# Shaping a minibinder for IGFBP7

The target comes from insulin-like growth factor binding protein 7 (IGFBP7): GPSIVTPPKDIWNVTGAKIYMSCEVLGVPTPVLTWNKILRGQYGVQRLELLPGDRDNLAIQTRGGPEKHEVTGWVLISPLSKEDAGEYECHASNSKGEATASARITVVDALQEIP

The starting design is a 66-residue minibinder: ELFSYSEKYPLYFYEGKLINVKVELNKDTGKVRLRFKEEKNGKIRNRVLTMTEDDFRRQIEEQKKQ

Structure prediction before any mutation:
């Protein structure tokens, strides 16, 4: 099945910043790369898919095509807000299986950090 | 195959109103996918949530107790 060659890394920044998170995957057949926000609660885990165009501050980019076996994806967030904090998952899938890797975005509100 | 499901809250949610919830079960993977729109502060966002069938059924059962 697919493999994660370059997993996403944890990011820390303040509100208003510009950040991006990247992920590189390999697989035959060429995997589909998607991004999820991981929501954890009392009764389990929910994965919220990040969709292009639904957020003013968030963009999804992907490099690679059906005839390549490598796909790289990015999530770009600008300006960073408190709502963007949390755990994010790079998800790669094809007919042979799936692979995932996750990273955390931590957001500090500079006005709220000065008591 | 799809479940018929009430619009009640089976989901971890920010405080938005759910619109047009559609529930899909993939029996090959054991995953449930919910597609809907969320309205908050006059803005509508498209949402896709995925969870295991077990988690989905457990959340529905807990919701019925309310």
């Amino acid at each position: 099945g697919p493999s994660i060659v370059t997993p996403p890394k944890d990011i820390w920044n303040v509100t208003g910043a510009k950040i991006y998170m990247s992920c590189e995957v390999l697989g035959v057949p060429t995997p589909v790369l998607t991004w999820n926000k991981i929501l954890r609660g009392q009764y389990g885990v929910q994965r919220l898919e990040l969709l292009p165009g639904d957020r003013d501050n968030l963009a999804i980019q992907t490099r690679g095509g059906p005839e390549k076996h490598e796909v790289t994806g990015w999530v770009l967030i600008s300006p960073l807000s408190k709502e963007d904090a949390g755990e994010y998952e790079c998800h790669a899938s094809n007919s042979k299986g799936e692979a995932t890797a996750s990273a955390r975005i931590t957001v500090v509100d500079a006005l709220q950090e000065i008591p | 195959e799809l479940f018929s499901y009430s619009e009640k809250y089976p989901l971890y949610f920010y405080e938005g109103k759910l619109i047009n919830v559609k529930v899909e079960l993939n029996k090959d993977t054991g995953k449930v996918r919910l597609r809907f729109k969320e309205e908050k502060n006059g803005k509508i966002r498209n949402r896709v949530l995925t969870m295991t069938e077990d988690d989905f059924r457990r959340q529905i059962e807990e919701q019925k107790k309310q």

The site centres on a target strand running from V45 to E49, with a backbone available for pairing and a hydrophobic side chain at L48. A loop on one side presents Y43, and a loop on the other carries the charged D54, R55 and D56. The starting design, our first lead, lays its fourth strand along the target's strand and its second helix beside Y43.

All structures and outcomes here are computed, with nothing measured at the bench.

## Y12->H/L49->E

What would you expect from Y12->H/L49->E? Much weaker predicted binding.

Binder Y12 nestles against the target between L39 and Q46, hydrogen bonding to the backbone of Y43 and G44, while binder L49 rests on target L48. Histidine has less reach than tyrosine, and glutamate puts a charge beside a leucine. Either could explain why the mutant has no reliable modelled placement.

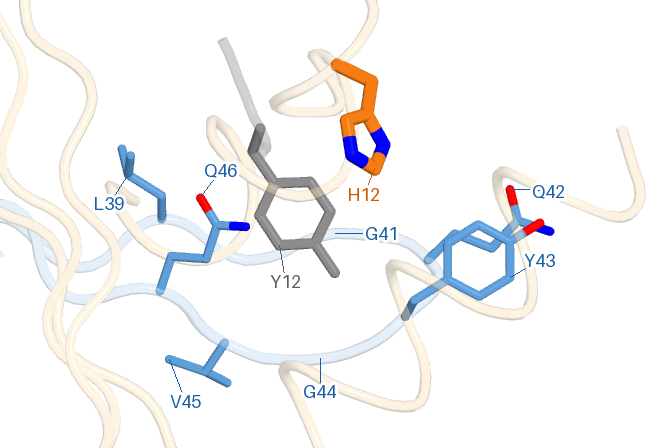
Y12->H overlaid on the earlier pose near target Y43, G44 and Q46, with the old side chain gray, the new one orange and target residues blue. Here and below, any dashes link polar atoms that lie close in one sampled model; the discussion ignores those that don't recur across predictions.

## N46->E/R47->P

Would you agree that N46->E/R47->P makes a better binder? The prediction disagrees: it is far worse.

In the current lead, the backbone of N46 hydrogen bonds to target D54, and binder R47 leans on target L48. The mutant finds no convincing fit. Proline probably distorts the pairing strand, and glutamate may be repelled by D54.

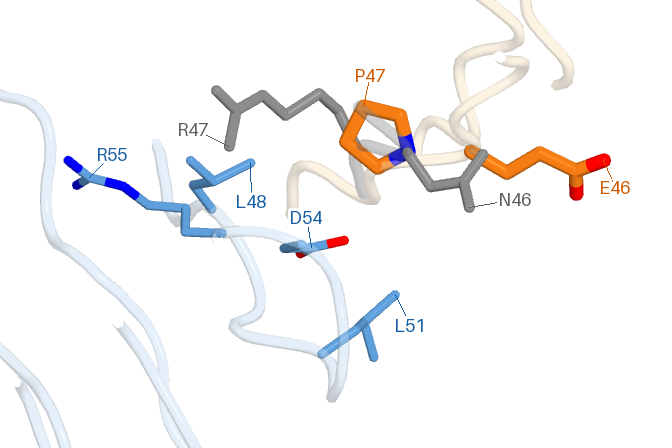
N46->E/R47->P beside target L48, L51, D54 and R55.

## K31->R/R45->G/T50->R/E62->Q

Which way does affinity move with K31->R/R45->G/T50->R/E62->Q? Downward, the model predicts.

Binder T50 pairs backbone to backbone with target R47, and binder E62 lies against target Y43. Binder K31 only grazes target E98. Removing binder R45 might ease repulsion from target R55, but glycine can loosen a strand, and R50 brings a new positive charge near target R47. The mutant's placement is uncertain.

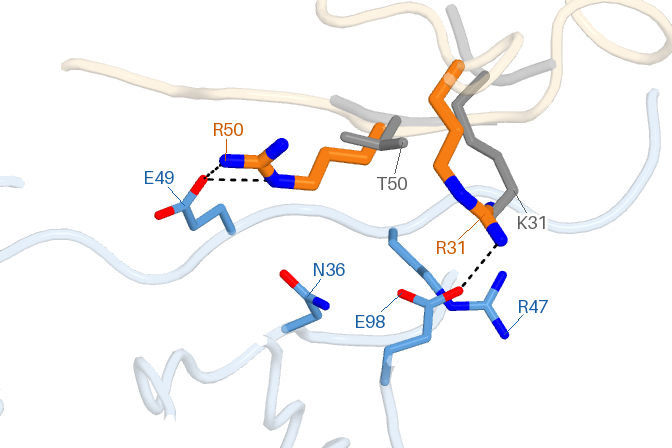
T50->R and K31->R with target N36, R47, E49 and E98.

## D55->S/E62->I

Would the design bind better or worse after D55->S/E62->I? Worse, by prediction.

Both mutations sit in the second helix, where D55 hydrogen bonds to the backbone of target V45 and E62 meets target Y43. Serine may be too short to keep that bond, and isoleucine offers the tyrosine no polar partner. No dependable complex emerges to check either idea.

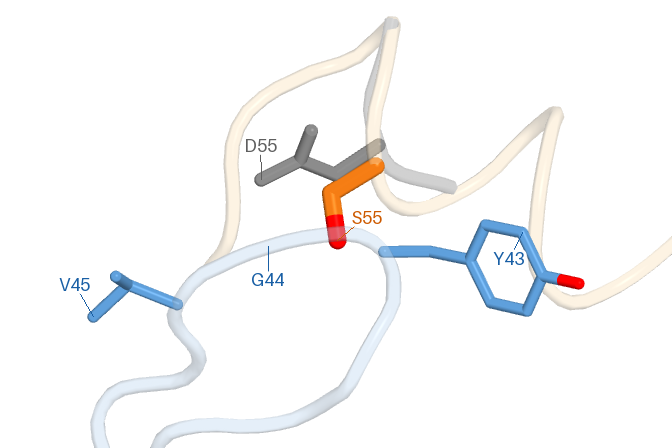
D55->S near target Y43, G44 and V45.

## L11->F/V48->S/Q59->L

Is the effect of L11->F/V48->S/Q59->L positive, negative or null? The computed effect is negative.

Binder V48 pairs with the backbone of target E49 and rests against it. Binder Q59 touches target Y43 and hydrogen bonds to Q46, which binder L11 merely brushes. Serine favors strands less than valine does, and leucine cannot make glutamine's hydrogen bond, so both may contribute to the uncertain docking.

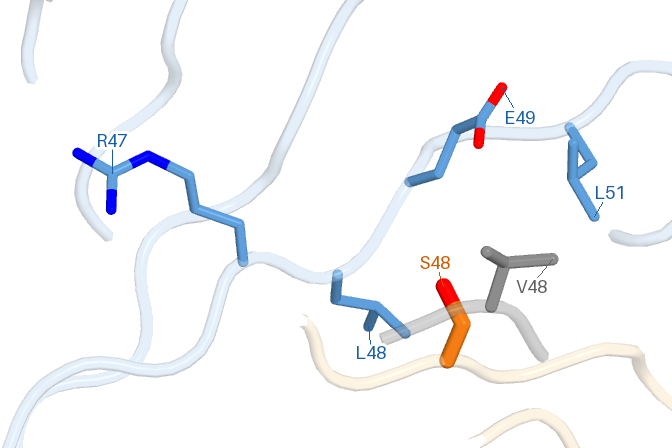
V48->S overlaid on the earlier pose beside target R47, L48 and E49.

## P10->V/K43->H/R58->I/E62->L

What should we expect of P10->V/K43->H/R58->I/E62->L? Far weaker binding in the model.

Binder P10 is peripheral, but K43 forms a salt bridge with target D56, and binder R58 and E62 engage target Y43, the arginine by hydrogen bonding to its backbone. Mostly neutral histidine and two hydrocarbon side chains are probably poor substitutes for these charged residues, and no clear binding mode remains.

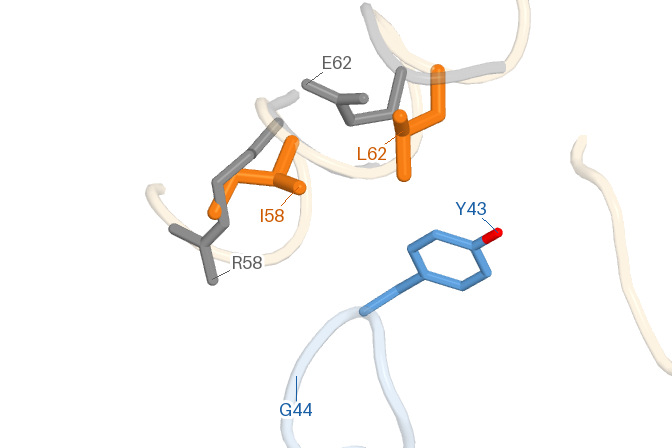
E62->L and R58->I near target Y43 and G44.

## L11->N/R47->F

Is it fair to call L11->N/R47->F an improvement? No, predicted binding is worse.

Binder L11 hardly contacts the target, while binder R47 lies on target L48, close to the like-charged R55. Phenylalanine removes that charge, yet the mutant cannot be placed reliably. A rigid ring may fit here less well than a flexible chain.

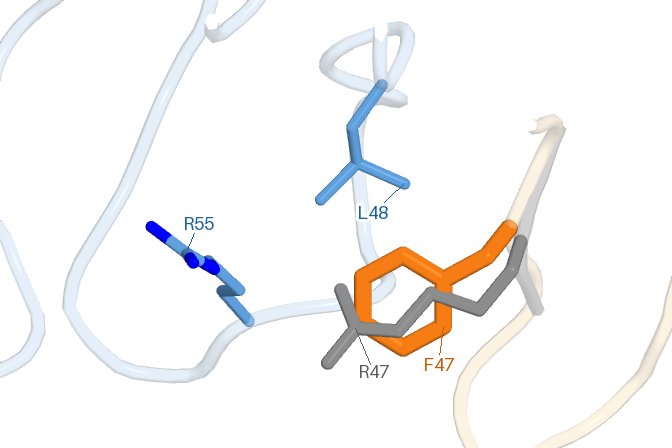
R47->F overlaid on the earlier pose beside target L48 and R55.

## K43->V/N46->R/R47->I/L49->Q

Where does K43->V/N46->R/R47->I/L49->Q take affinity? Sharply downward, according to the prediction.

This rewrite of the fourth strand removes the lysine that pairs with target D56, alters the residue beside target D54 and replaces the side chains covering target L48. Polar glutamine may suit that leucine poorly, but without a settled complex the blame cannot be divided.

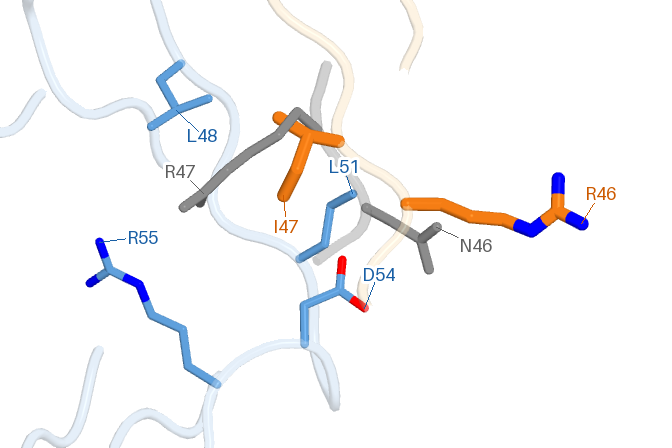
N46->R and R47->I overlaid on the earlier pose near target L48, D54 and R55.

## N46->F/R47->W

Is binding better or worse with N46->F/R47->W? Much worse, as modelled.

Large aromatics replace the binder residues that meet target D54 and L48, and the docking becomes unreliable. The rings may be too bulky or too greasy for a spot bordering a charged loop. The starting design remains the current lead.

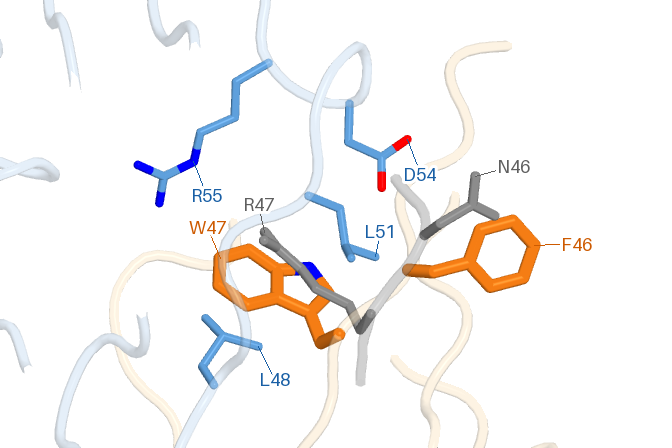
N46->F/R47->W overlaid on the earlier pose near target L48, L51, D54 and R55.

## E1->D/Q59->M

Does E1->D/Q59->M have a positive, negative or null effect? A positive one on predicted binding.

Binder M59 keeps glutamine's contact with target Y43 but gives up the hydrogen bond to Q46. The bond from binder D55 to target V45 also disappears. Flexible, sulfur-bearing methionine often sits well against aromatic rings, which may outweigh those losses. Position 1 has no lasting target contact, though its contribution is not isolated. Both mutations carry forward.

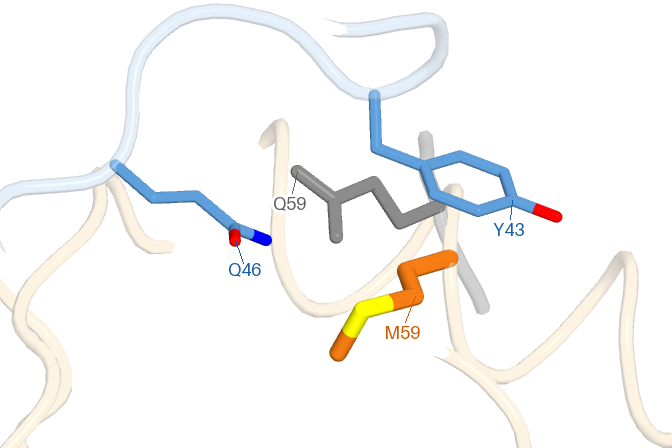
Q59->M beside target Y43 and Q46.

## F13->L/Y14->L/R47->K/E62->D

What would you expect after F13->L/Y14->L/R47->K/E62->D? Stronger binding, the model suggests.

Binder K47 still covers target L48 and adds a salt bridge to D54. Binder D62 stays against target Y43 and now hydrogen bonds to it. In the binder's loop, L13 reaches target L39, while position 14 remains without a steady partner. These gains plausibly offset binder L49 losing touch with target L48. The mutant becomes the current lead.

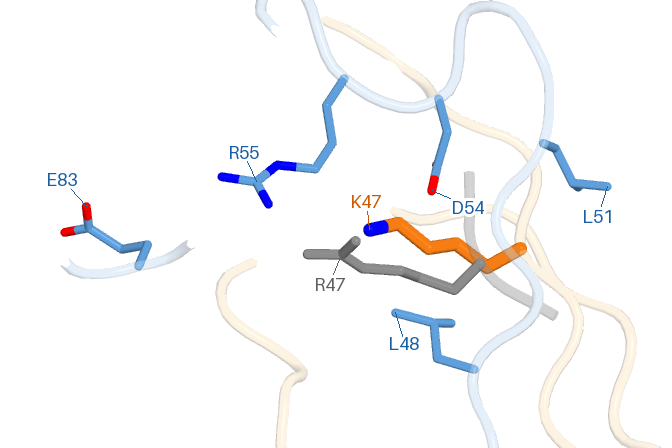
R47->K among target L48, L51, D54, R55 and E83.

## S6->A/E61->R

Would you agree that S6->A/E61->R beats the current lead? Yes, it is predicted to bind better.

Neither helical position holds the target before or after, so direct contacts do not explain the result. Elsewhere, binder R33 gains a salt bridge to target E49 and binder L49 returns to target L48, while binder Y12 leaves target L39, R40 and G41. Alanine may help steady the first helix. Both mutations are kept.

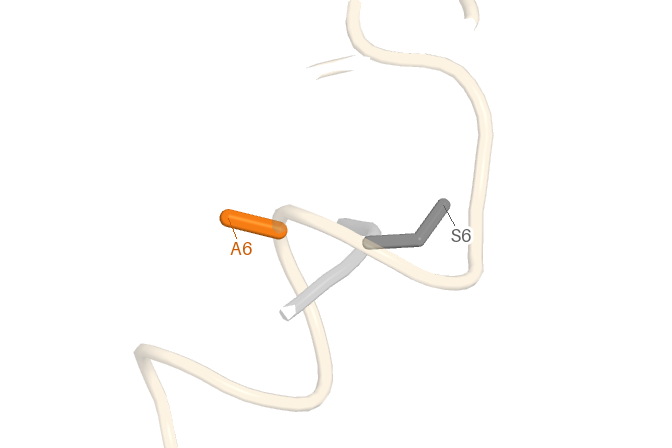
S6->A, with no target residue close enough to be drawn.

## K43->R/D55->M

In which direction does K43->R/D55->M move affinity? Steeply downward, by computation.

In the current lead, K43 pairs with target D56 and D55 rests against target Y43. Arginine keeps the charge but changes its geometry, while methionine replaces a short acid with a longer hydrophobic chain that could crowd the tyrosine. The mutant has no trustworthy placement.

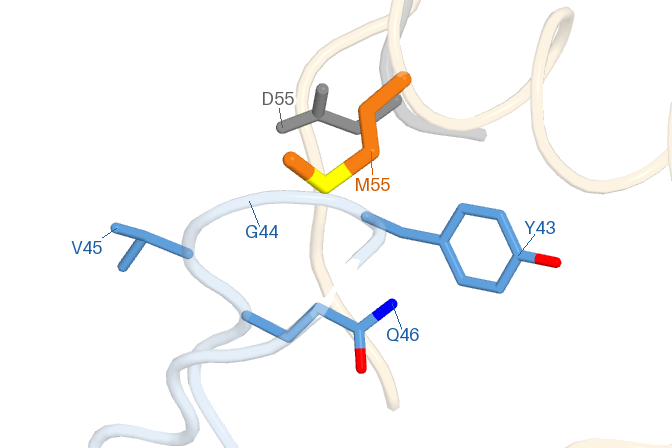
D55->M overlaid on the earlier pose near target Y43, G44, V45 and Q46.

## R45->H/T50->D/R58->Y

Would R45->H/T50->D/R58->Y bind better or worse? Far worse is the prediction.

Binder R45 engages target D54 and D56, binder T50 pairs with target R47, and binder R58 holds target Q42 and Y43. None of the replacements keeps a steady contact. The binder shifts, also losing its K43 salt bridge and its K47 contact with target L48, probably because the middle and both ends of the interface are disturbed together.

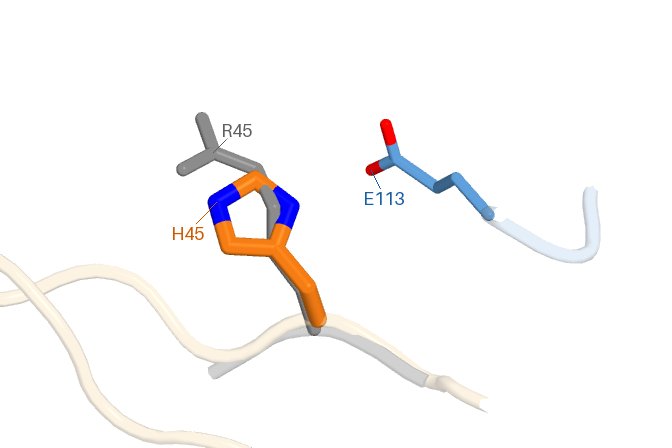
R45->H near target E113, with the old binder overlaid on the new pose.

## L14->S/K40->A/M59->L/D62->L

Is L14->S/K40->A/M59->L/D62->L positive, negative or neutral for affinity? Strongly negative in the model.

Binder L14 and K40 only skim target L39 and E83, whereas binder M59 and D62 both press on target Y43. Leucine cannot supply aspartate's hydrogen bond and may follow the ring less closely than methionine. That could be why no clear fit is found.

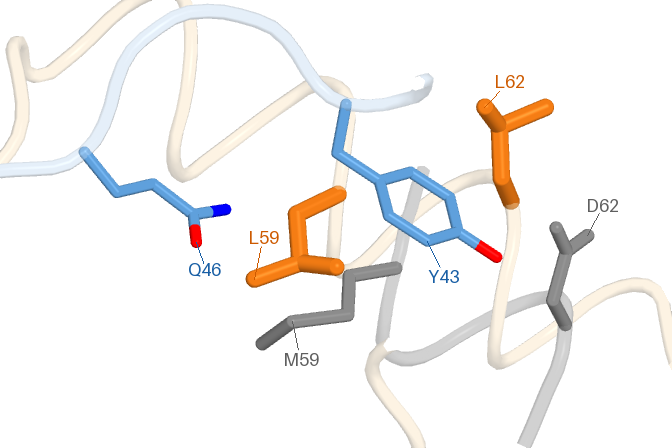
M59->L and D62->L beside target Y43 and Q46.

## R33->V/K40->R/T50->F/R58->F

What might R33->V/K40->R/T50->F/R58->F do? Expect much weaker binding.

Valine removes the binder's salt bridge to target E49, and F58 cannot reproduce arginine's hydrogen bond to the backbone of target Q42. F50 adds bulk where the strands pair, while position 40 starts with only a glancing contact. Several of these changes could contribute to the unresolved docking.

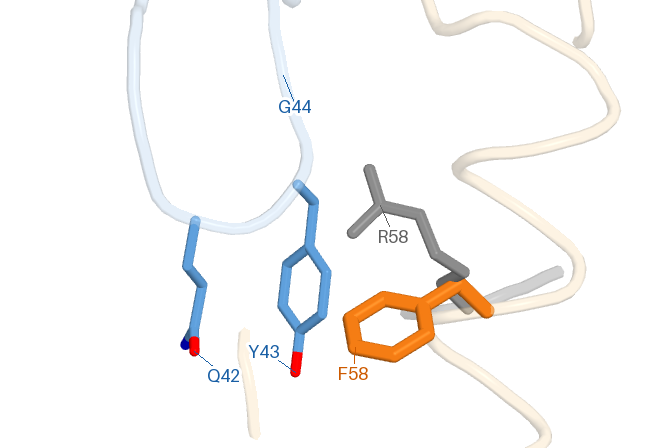
R58->F overlaid on the earlier pose near target Q42, Y43 and G44.

## L14->M/M59->W

Would you back L14->M/M59->W as the better binder? The prediction says it is worse.

Binder M14 makes fuller contact with target L39 than leucine does, and W59 still lies on target Y43. The contacts do not explain the decline, although tryptophan may be oversized here. The current lead stands.

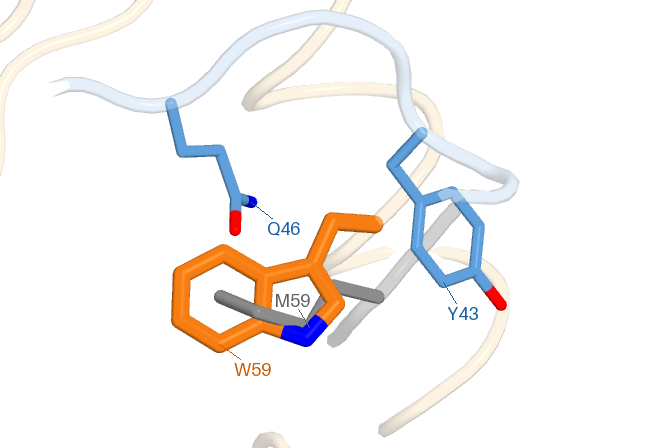
M59->W beside target Y43 and Q46.

## S4->R/L11->F/L49->V

Which way does affinity go with S4->R/L11->F/L49->V? Upward, the model predicts.

Binder V49 keeps leucine's contact with target L48 but drops the one with Q46, and binder R58 gains a hydrogen bond to the backbone of target Y43. Positions 4 and 11 have no steady target contact either way. Valine's preference for strands may firm up the paired edge, though it is not tested alone. All three mutations are kept.

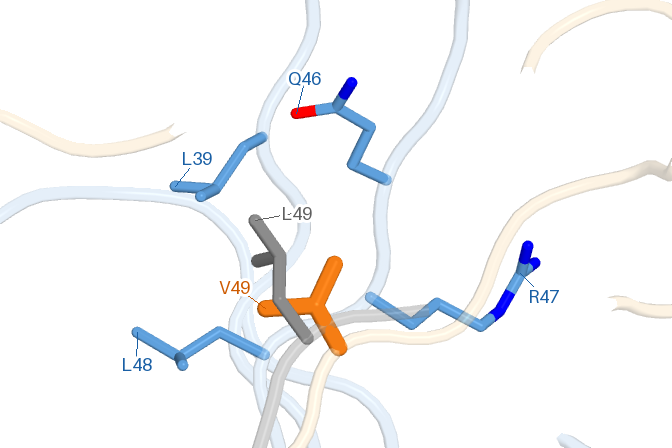
L49->V near target L39, Q46, R47 and L48.

## What this target wants

That last mutant is the best design overall, predicted to be far better than the start and modelled with a confident interface: DLFRYAEKYPFYLLEGKLINVKVELNKDTGKVRLRFKEEKNGKIRNKVVTMTEDDFRRMIRDQKKQ

It carries E1->D/S4->R/S6->A/L11->F/F13->L/Y14->L/R47->K/L49->V/Q59->M/E61->R/E62->D.

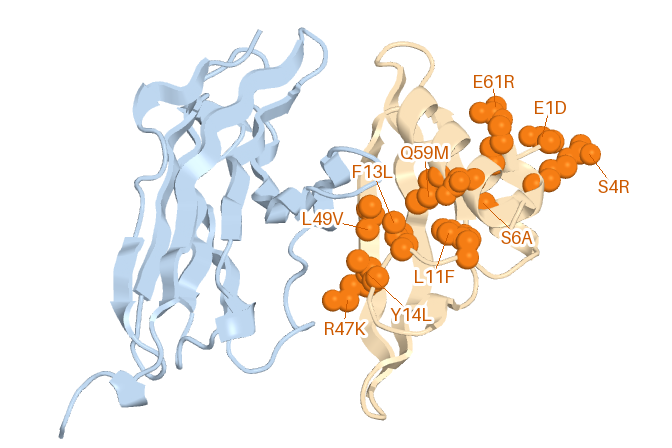
The final complex, with the target pale blue, the binder pale orange and side chains that differ from the start as orange spheres.

Because every mutant combines changes, preferences at single positions are inferences. The predictions favor an intact binder strand, with V48 and T50 pairing to the backbone of target E49 and R47, and binder M51 against target Q46. Target L48 is best covered by a flexible, positive lysine at binder position 47 and a compact hydrophobic valine at 49.

Around target Y43, they favor short acids at binder positions 55 and 62, methionine at 59, and an arginine at 58 that can reach the loop's backbone. At the rim, they favor basic binder residues facing target acids: R33 with E49, K40 with E83, and R45 with D54.

The predictions argue against proline or glycine in the binder's pairing strand, aromatics at 46, 47, 50, 58 or 59, polar residues at 48 or 49, and hydrophobic replacements at 55, 58 or 62.